The binder covered a patch of GTP cyclohydrolase from Lactobacillaceae made up of the edge of a β-sheet, the end of a neighbouring helix and the loop that follows it. This surface offered backbone groups for strand pairing, hydrophobic side chains and several acidic residues.

Target sequence: MFNPNESRFASYTIVSSLPDEAIDNVWYIIDNDLQGVFQLSNLITFNLVNNDGNLSYDFIQGNELVATFDSPYPYDNGYPKSLVVYDSGDRQIIATPSEINL

Starting sequence of the 91-residue minibinder: SEELEKEIEKLMKKEGLSREEVLEIAKELLKKGSAVELIRIMIRIANRHGDALKRAFLRYYGAIRELPKDAVKPLRLRQKADGTFTLEIVN

Modelled complex:
Amino acid sequence: MFNPNESRFASYTIVSSLPDEAIDNVWYIIDNDLQGVFQLSNLITFNLVNNDGNLSYDFIQGNELVATFDSPYPYDNGYPKSLVVYDSGDRQIIATPSEINL
Amino acid sequence: SEELEKEIEKLMKKEGLSREEVLEIAKELLKKGSAVELIRIMIRIANRHGDALKRAFLRYYGAIRELPKDAVKPLRLRQKADGTFTLEIVN
Repeated sequence: MFNPNESRFASYTIVSSLPDEAIDNVWYIIDNDLQGVFQLSNLITFNLVNNDGNLSYDFIQGNELVATFDSPYPYDNGYPKSLVVYDSGDRQIIATPSEINL
Repeated sequence: SEELEKEIEKLMKKEGLSREEVLEIAKELLKKGSAVELIRIMIRIANRHGDALKRAFLRYYGAIRELPKDAVKPLRLRQKADGTFTLEIVN
């Protein structure tokens, strides 16, 4: 799952609410820190949190916080509090939970 | 112990291990130390080696989380922006 050769997208909400580097870092974490490391389902959840003024990514699996990945990027209260990454089998999309689950 | 840390470092440097092999190694390590003790040793090793053992550490961390182990306080693995790891106990 989450083969980097599949087409990758972000929803309009994600593109309009997060800077490009924060979106790119989602794919970096998946490809370098999660793929082949954890047992992934077709849905990955990250909570976006403020860590002393910088953006951190809380990787959630099975309603558990598995790991937190810090970044050098400033946090902004306008960021979505959560995002999901869904692999449909032919494409992958970053979106808010309401865009996928509802 | 120093002997356990040397053993773990050798295991983390092994390449080409399948997920199943990592799980079996993690099972054997859990006979020698608690999950918290093992993860802290592995963090110390990984942080000492820059990025070289980061993926190996994460594979063992994931394996230990999947395996049956003693109940412990919630733990949060953090990778800091400089690439080093810490283990936090959640209240």

All structures and binding outcomes described here were predicted by computation, and none was measured in an experiment.

In the starting complex, the binder's first strand paired with the target's edge strand, with binder L77 and Q79 making backbone hydrogen bonds along target T68 and D70. The binder's fourth helix lay alongside, reaching from target D33 past V37 and F38 to E64 and V66. Each variant was made from, and compared with, the parent sequence, meaning the best design up to that point.

Introducing R76P into the binder greatly decreased its predicted affinity for the target. R76, in the pairing strand, had rested against target L65, and with proline there the binder could not be placed reliably. Proline lacks an amide hydrogen and restricts the backbone, so it probably distorted the strand.

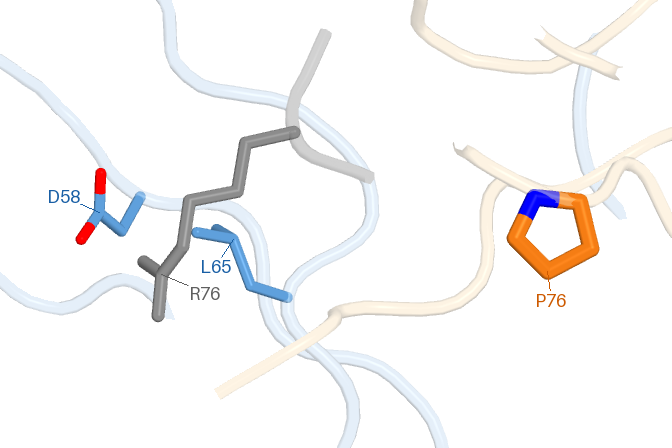
Binder edit R76P, overlaid on the parent's pose near target D58 and L65, with the old side chain gray, the new one orange and target residues blue. In every panel, a dashed line is a polar contact in that particular model; the text follows the consensus of the predictions, so the two can differ.

The edit Y61L sharply lowered the modelled affinity. From the fourth helix, binder Y61 had packed against target F38 and V66 and hydrogen-bonded to the V66 backbone. Leucine, shorter and without a hydroxyl, kept no stable contact, and the losses elsewhere included the salt bridge from binder R65 to target E64.

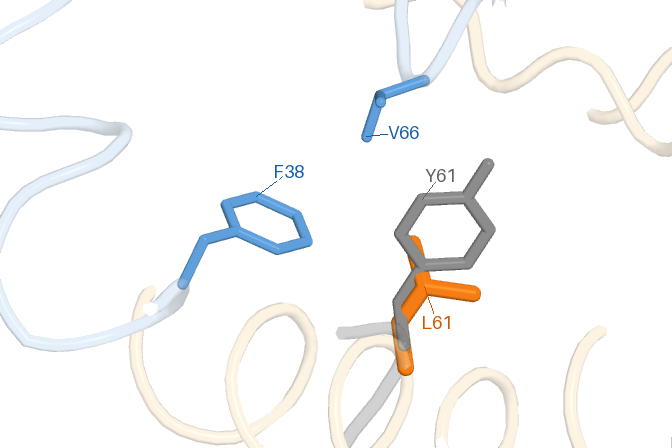
Binder edit Y61L beside target F38 and V66.

When L58H and R78K were tried together, predicted binding dropped steeply. Binder L58, in the fourth helix, had leaned on target D33, while binder R78, in the pairing strand, had lain across target T68 and formed a salt bridge with D70. The variant had no dependable binding mode. Preserving the positive charge did not rescue this pair, though either edit could have done the damage.

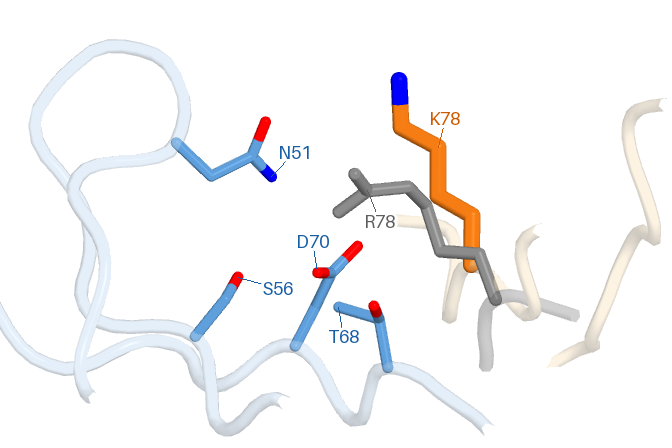
Binder edit R78K, overlaid on the parent's pose near target N51, S56, T68 and D70.

Introducing R65V greatly decreased the computed affinity. Binder R65 had extended from the fourth helix to form a salt bridge with target E64 and pack against V66. Valine held neither contact, and as a β-branched residue it may also have suited the helix poorly.

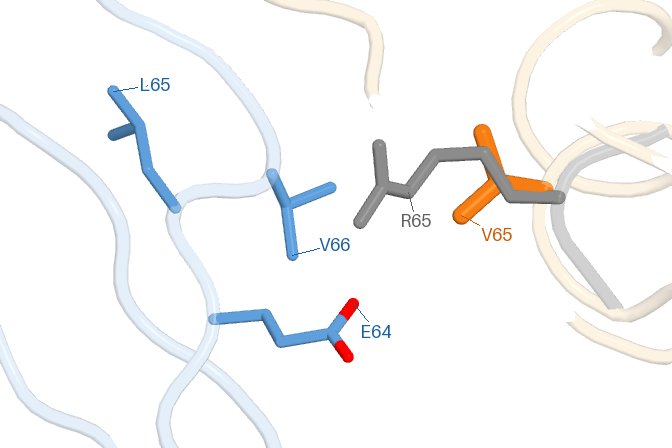
Binder edit R65V near target E64, L65 and V66.

R65D also lowered the predicted affinity by a wide margin. Aspartate put a negative charge close to target E64, presumably turning attraction into repulsion. Binder R19, R59 and Y61 also lost their packing against target Q39, V37 and V66, respectively.

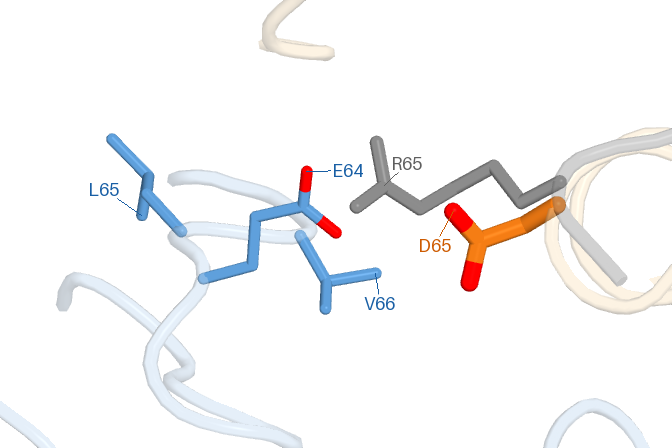
Binder edit R65D near target E64, L65 and V66.

With Y61F, modelled binding dropped sharply. The ring still met target F38, but the packing on target V66 and the hydrogen bond to its backbone were gone. Phenylalanine differs from tyrosine only by the hydroxyl, so this result, together with Y61L, suggested that hydrophobic bulk was not enough and that the hydroxyl helped anchor the helix.

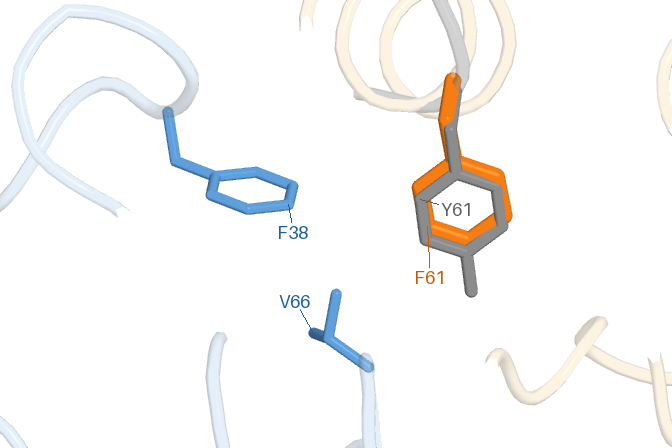
Binder edit Y61F beside target F38 and V66.

Introducing R65M decreased the expected affinity, though less severely than valine or aspartate had. Methionine made no lasting contact in place of arginine's hold on target E64 and V66. It fits a helix better than those two residues, which may have softened the loss, but it has no charge to offer the glutamate.

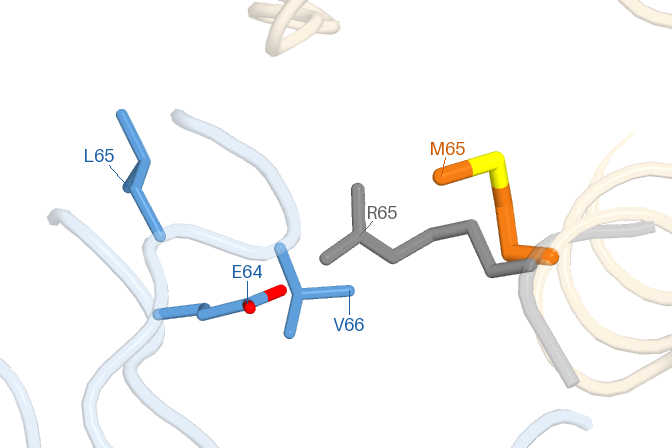
Binder edit R65M near target E64, L65 and V66.

P68A raised the predicted affinity, and this variant became the parent sequence. The position lay in the binder loop after the fourth helix, where neither proline nor alanine steadily touched the target. The contacts did not explain the gain, although a less constrained loop might have let nearby segments settle better.

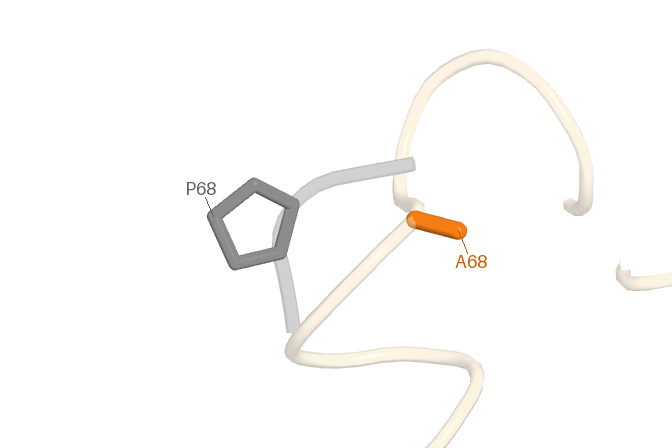
Binder edit P68A, with no target residue close enough to be drawn.

When R55A and R78N were tried, computed binding fell steeply. In the parent sequence, R55 on the fourth helix had hydrogen-bonded to the backbone of target N32 and Q35 and touched V37, while binder R78 had paired with target D70. With both long, charged side chains gone, no convincing placement of the binder emerged, and their separate contributions remained unknown.

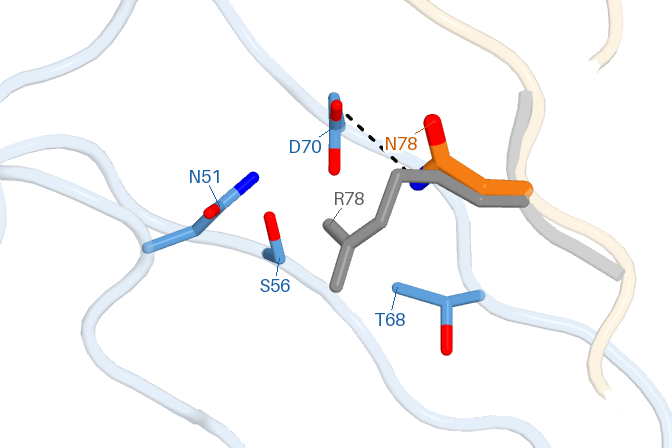
Binder edit R78N near target N51, S56, T68 and D70.

Introducing Q79H and K80Y into the pairing strand greatly decreased the predicted affinity. Binder Q79 had made backbone hydrogen bonds with target T68 and D70, whereas histidine touched target Y28 and hydrogen-bonded to D33 in a shifted pose. Binder K80 had only grazed target D70, and tyrosine found no steady partner. A new backbone bond from binder L75 to target V66 apparently could not make up for the lost pairing.

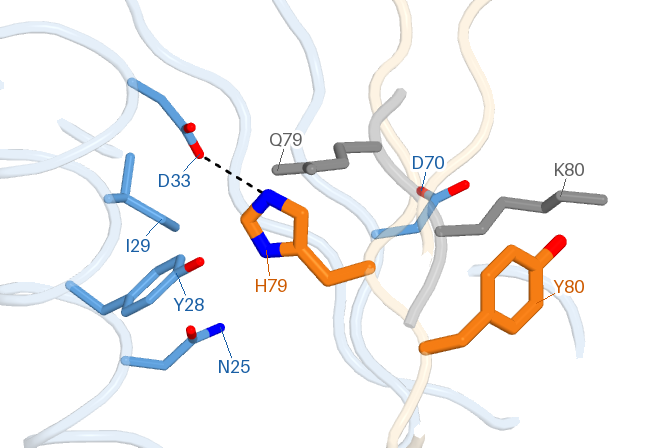
Binder edits Q79H and K80Y, with the parent overlaid on the new pose near target Y28, D33 and D70.

L58K with L77V strongly lowered the modelled affinity. Binder K58 formed a salt bridge with target D33, where leucine had simply packed, but binder K54 lost its own bridge to D33 and binder R55 lost its bonds to the target backbone. Binder V77 kept the strand pairing with target T68 while giving up leucine's contact with A67. The new salt bridge may merely have displaced existing interactions, though neither edit was tested alone.

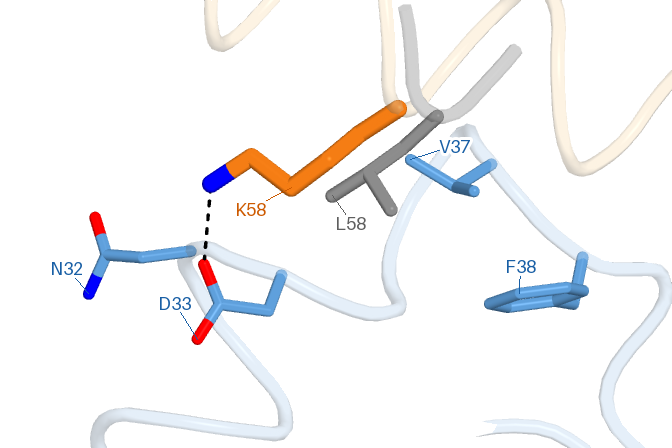
Binder edit L58K beside target N32, D33, V37 and F38.

With R65W and R78L, predicted binding dropped. Tryptophan lay against target L65 and V66, and leucine against target T68, but the arginines' salt bridges to target E64 and D70 disappeared. Hydrophobic packing seemed an incomplete substitute at these acidic sites, even with binder K73 now pairing with target E64.

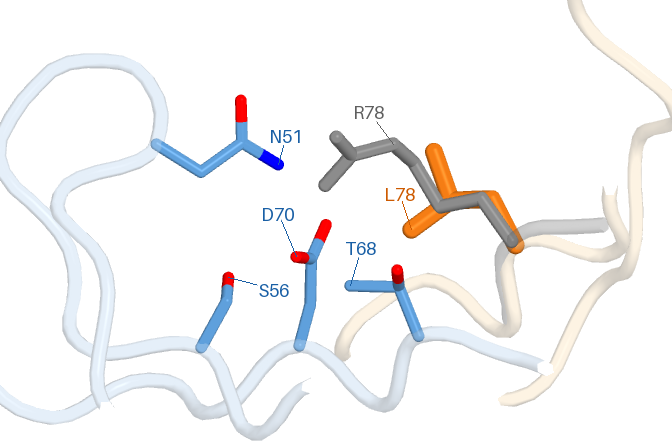
Binder edit R78L near target N51, S56, T68 and D70.

Introducing L77V and R78S decreased the computed affinity. Binder V77 made backbone bonds with target T68 and D70 and packed against F69 instead of A67. Binder S78 hydrogen-bonded to target D70 where arginine had formed a salt bridge. The strands stayed paired, so the cost may have come from the lost charge, the altered packing or both.

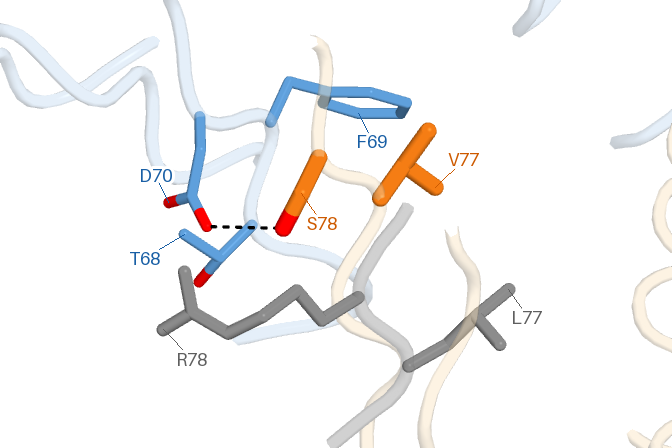
Binder edits L77V and R78S, with the parent overlaid on the new pose near target T68, F69 and D70.

L75Y with I89P raised the predicted affinity, and both edits joined P68A in the parent sequence. In the pairing strand, binder Y75 just brushed target L65, where leucine had made no stable contact. Position 89, in the binder's second strand, had no steady target partner before or after. Elsewhere, binder L58, K73 and R76 gained contacts with target V37, E64 and T68, respectively, while binder R19, R59 and Y61 lost some of theirs. The benefit may therefore have been indirect, and it could not be assigned to either edit.

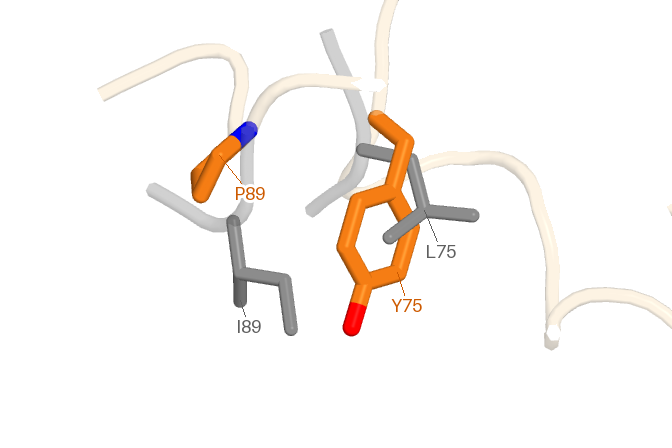
Binder edits L75Y and I89P, with no target residue close enough to be drawn.

When R76Q and R78L were tried, modelled binding fell sharply. The two arginines had together engaged target L65, T68 and D70. The binder now adopted a different pose, with its Q76 lacking a steady partner and its L78 against target F9 and I93. One or both arginines probably helped hold the strand in place.

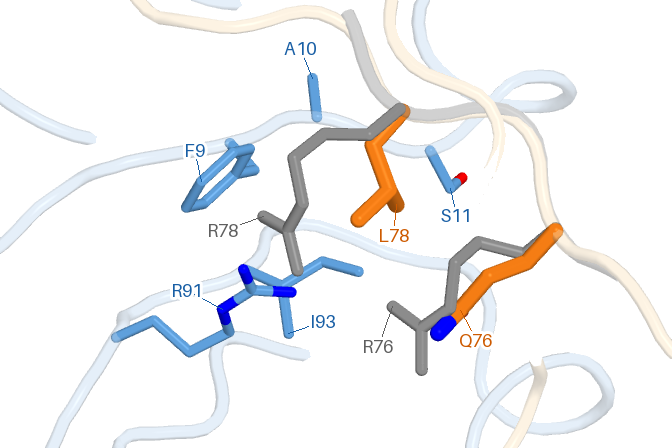
Binder edits R76Q and R78L, with the parent overlaid on the new pose near target F9, R91 and I93.

Introducing R55E decreased the predicted affinity. Binder R55 had hydrogen-bonded to the backbone of target N32 and Q35, and glutamate kept no contact there. Backbone carbonyls at the end of a helix favor a positively charged hydrogen-bond donor, which would explain why a carboxylate fared worse.

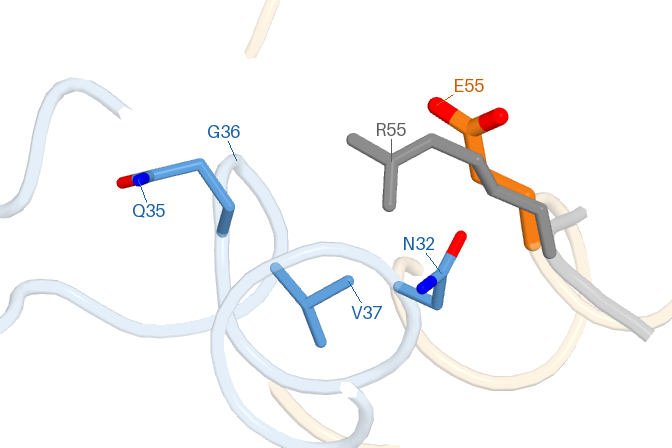
Binder edit R55E near target N32, Q35, G36 and V37.

K69H with Q79K raised the computed affinity, and both were carried into the parent sequence. In the fifth helix, binder H69 replaced lysine's salt bridge to target E64 with a hydrogen bond and packing. Binder K79 kept the backbone pairing with target T68 and D70, and added packing against target F69 and D33 and a salt bridge to the latter. Binder K54 again lost its bridge to that aspartate, but this time binder R55 kept its bonds. Reaching the acid without disturbing the strand was a plausible source of the gain, although the two edits were not separated.

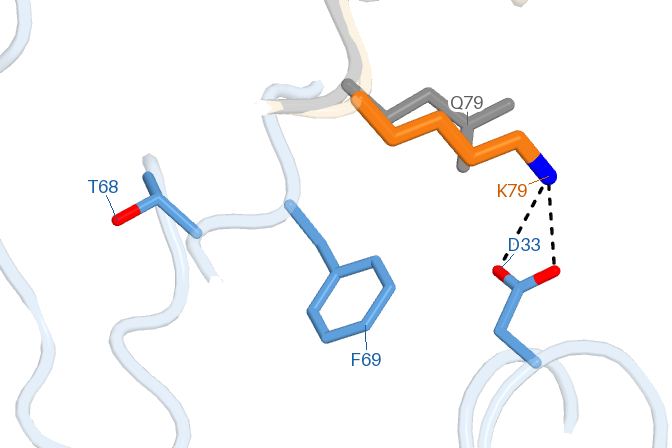
Binder edit Q79K beside target D33, T68 and F69.

With K73M, predicted binding held about steady, and the parent sequence was retained. Binder K73, in the fifth helix, had packed against target E64, which methionine only skimmed. That contact seemed dispensable, perhaps because binder R65 and H69 already engaged the same glutamate.

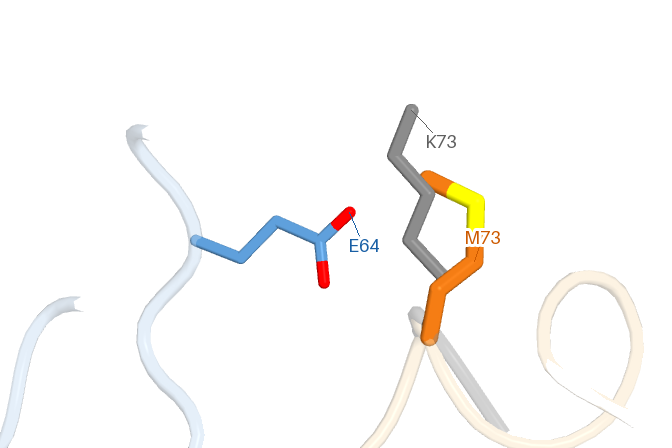
Binder edit K73M near target E64.

The best design overall carried P68A, K69H, L75Y, Q79K and I89P. It was predicted to bind far better than the starting sequence, with a confidently modelled interface.

Final sequence: SEELEKEIEKLMKKEGLSREEVLEIAKELLKKGSAVELIRIMIRIANRHGDALKRAFLRYYGAIRELAHDAVKPYRLRKKADGTFTLEPVN

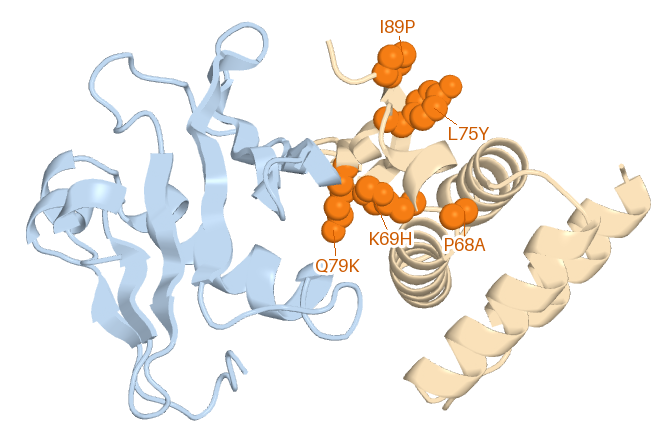
The whole final complex, with the target pale blue, the binder pale orange and the side chains that differ from the start as orange spheres.

Against this target, the predictions favored a binder strand whose backbone, at positions 77 and 79, paired with target V66, T68 and D70. Along that strand they favored arginine at 76 against target L65 and T68, leucine at 77, arginine at 78 for target D70, and lysine at 79 for target F69 and D33, although most of this evidence came from paired edits. On the binder's fourth helix, single edits supported arginine at 55 for the backbone of target N32 and Q35, tyrosine at 61 for target F38 and the V66 backbone, and arginine at 65 for target E64. Leucine at 58 and histidine at 69 rounded out the interface, while alanine at 68 and the pair of tyrosine at 75 and proline at 89 were favored despite little direct contact.

The predictions disfavored proline at binder position 76, loss of the hydroxyl at 61, acidic residues at 55 or 65, hydrophobic replacements for the salt-bridging arginines, and combinations that pulled position 79 out of its backbone pairing. Overall, they favored an intact strand pairing, braced by a tyrosine and by long, positively charged side chains that reached the target's acids and backbone carbonyls.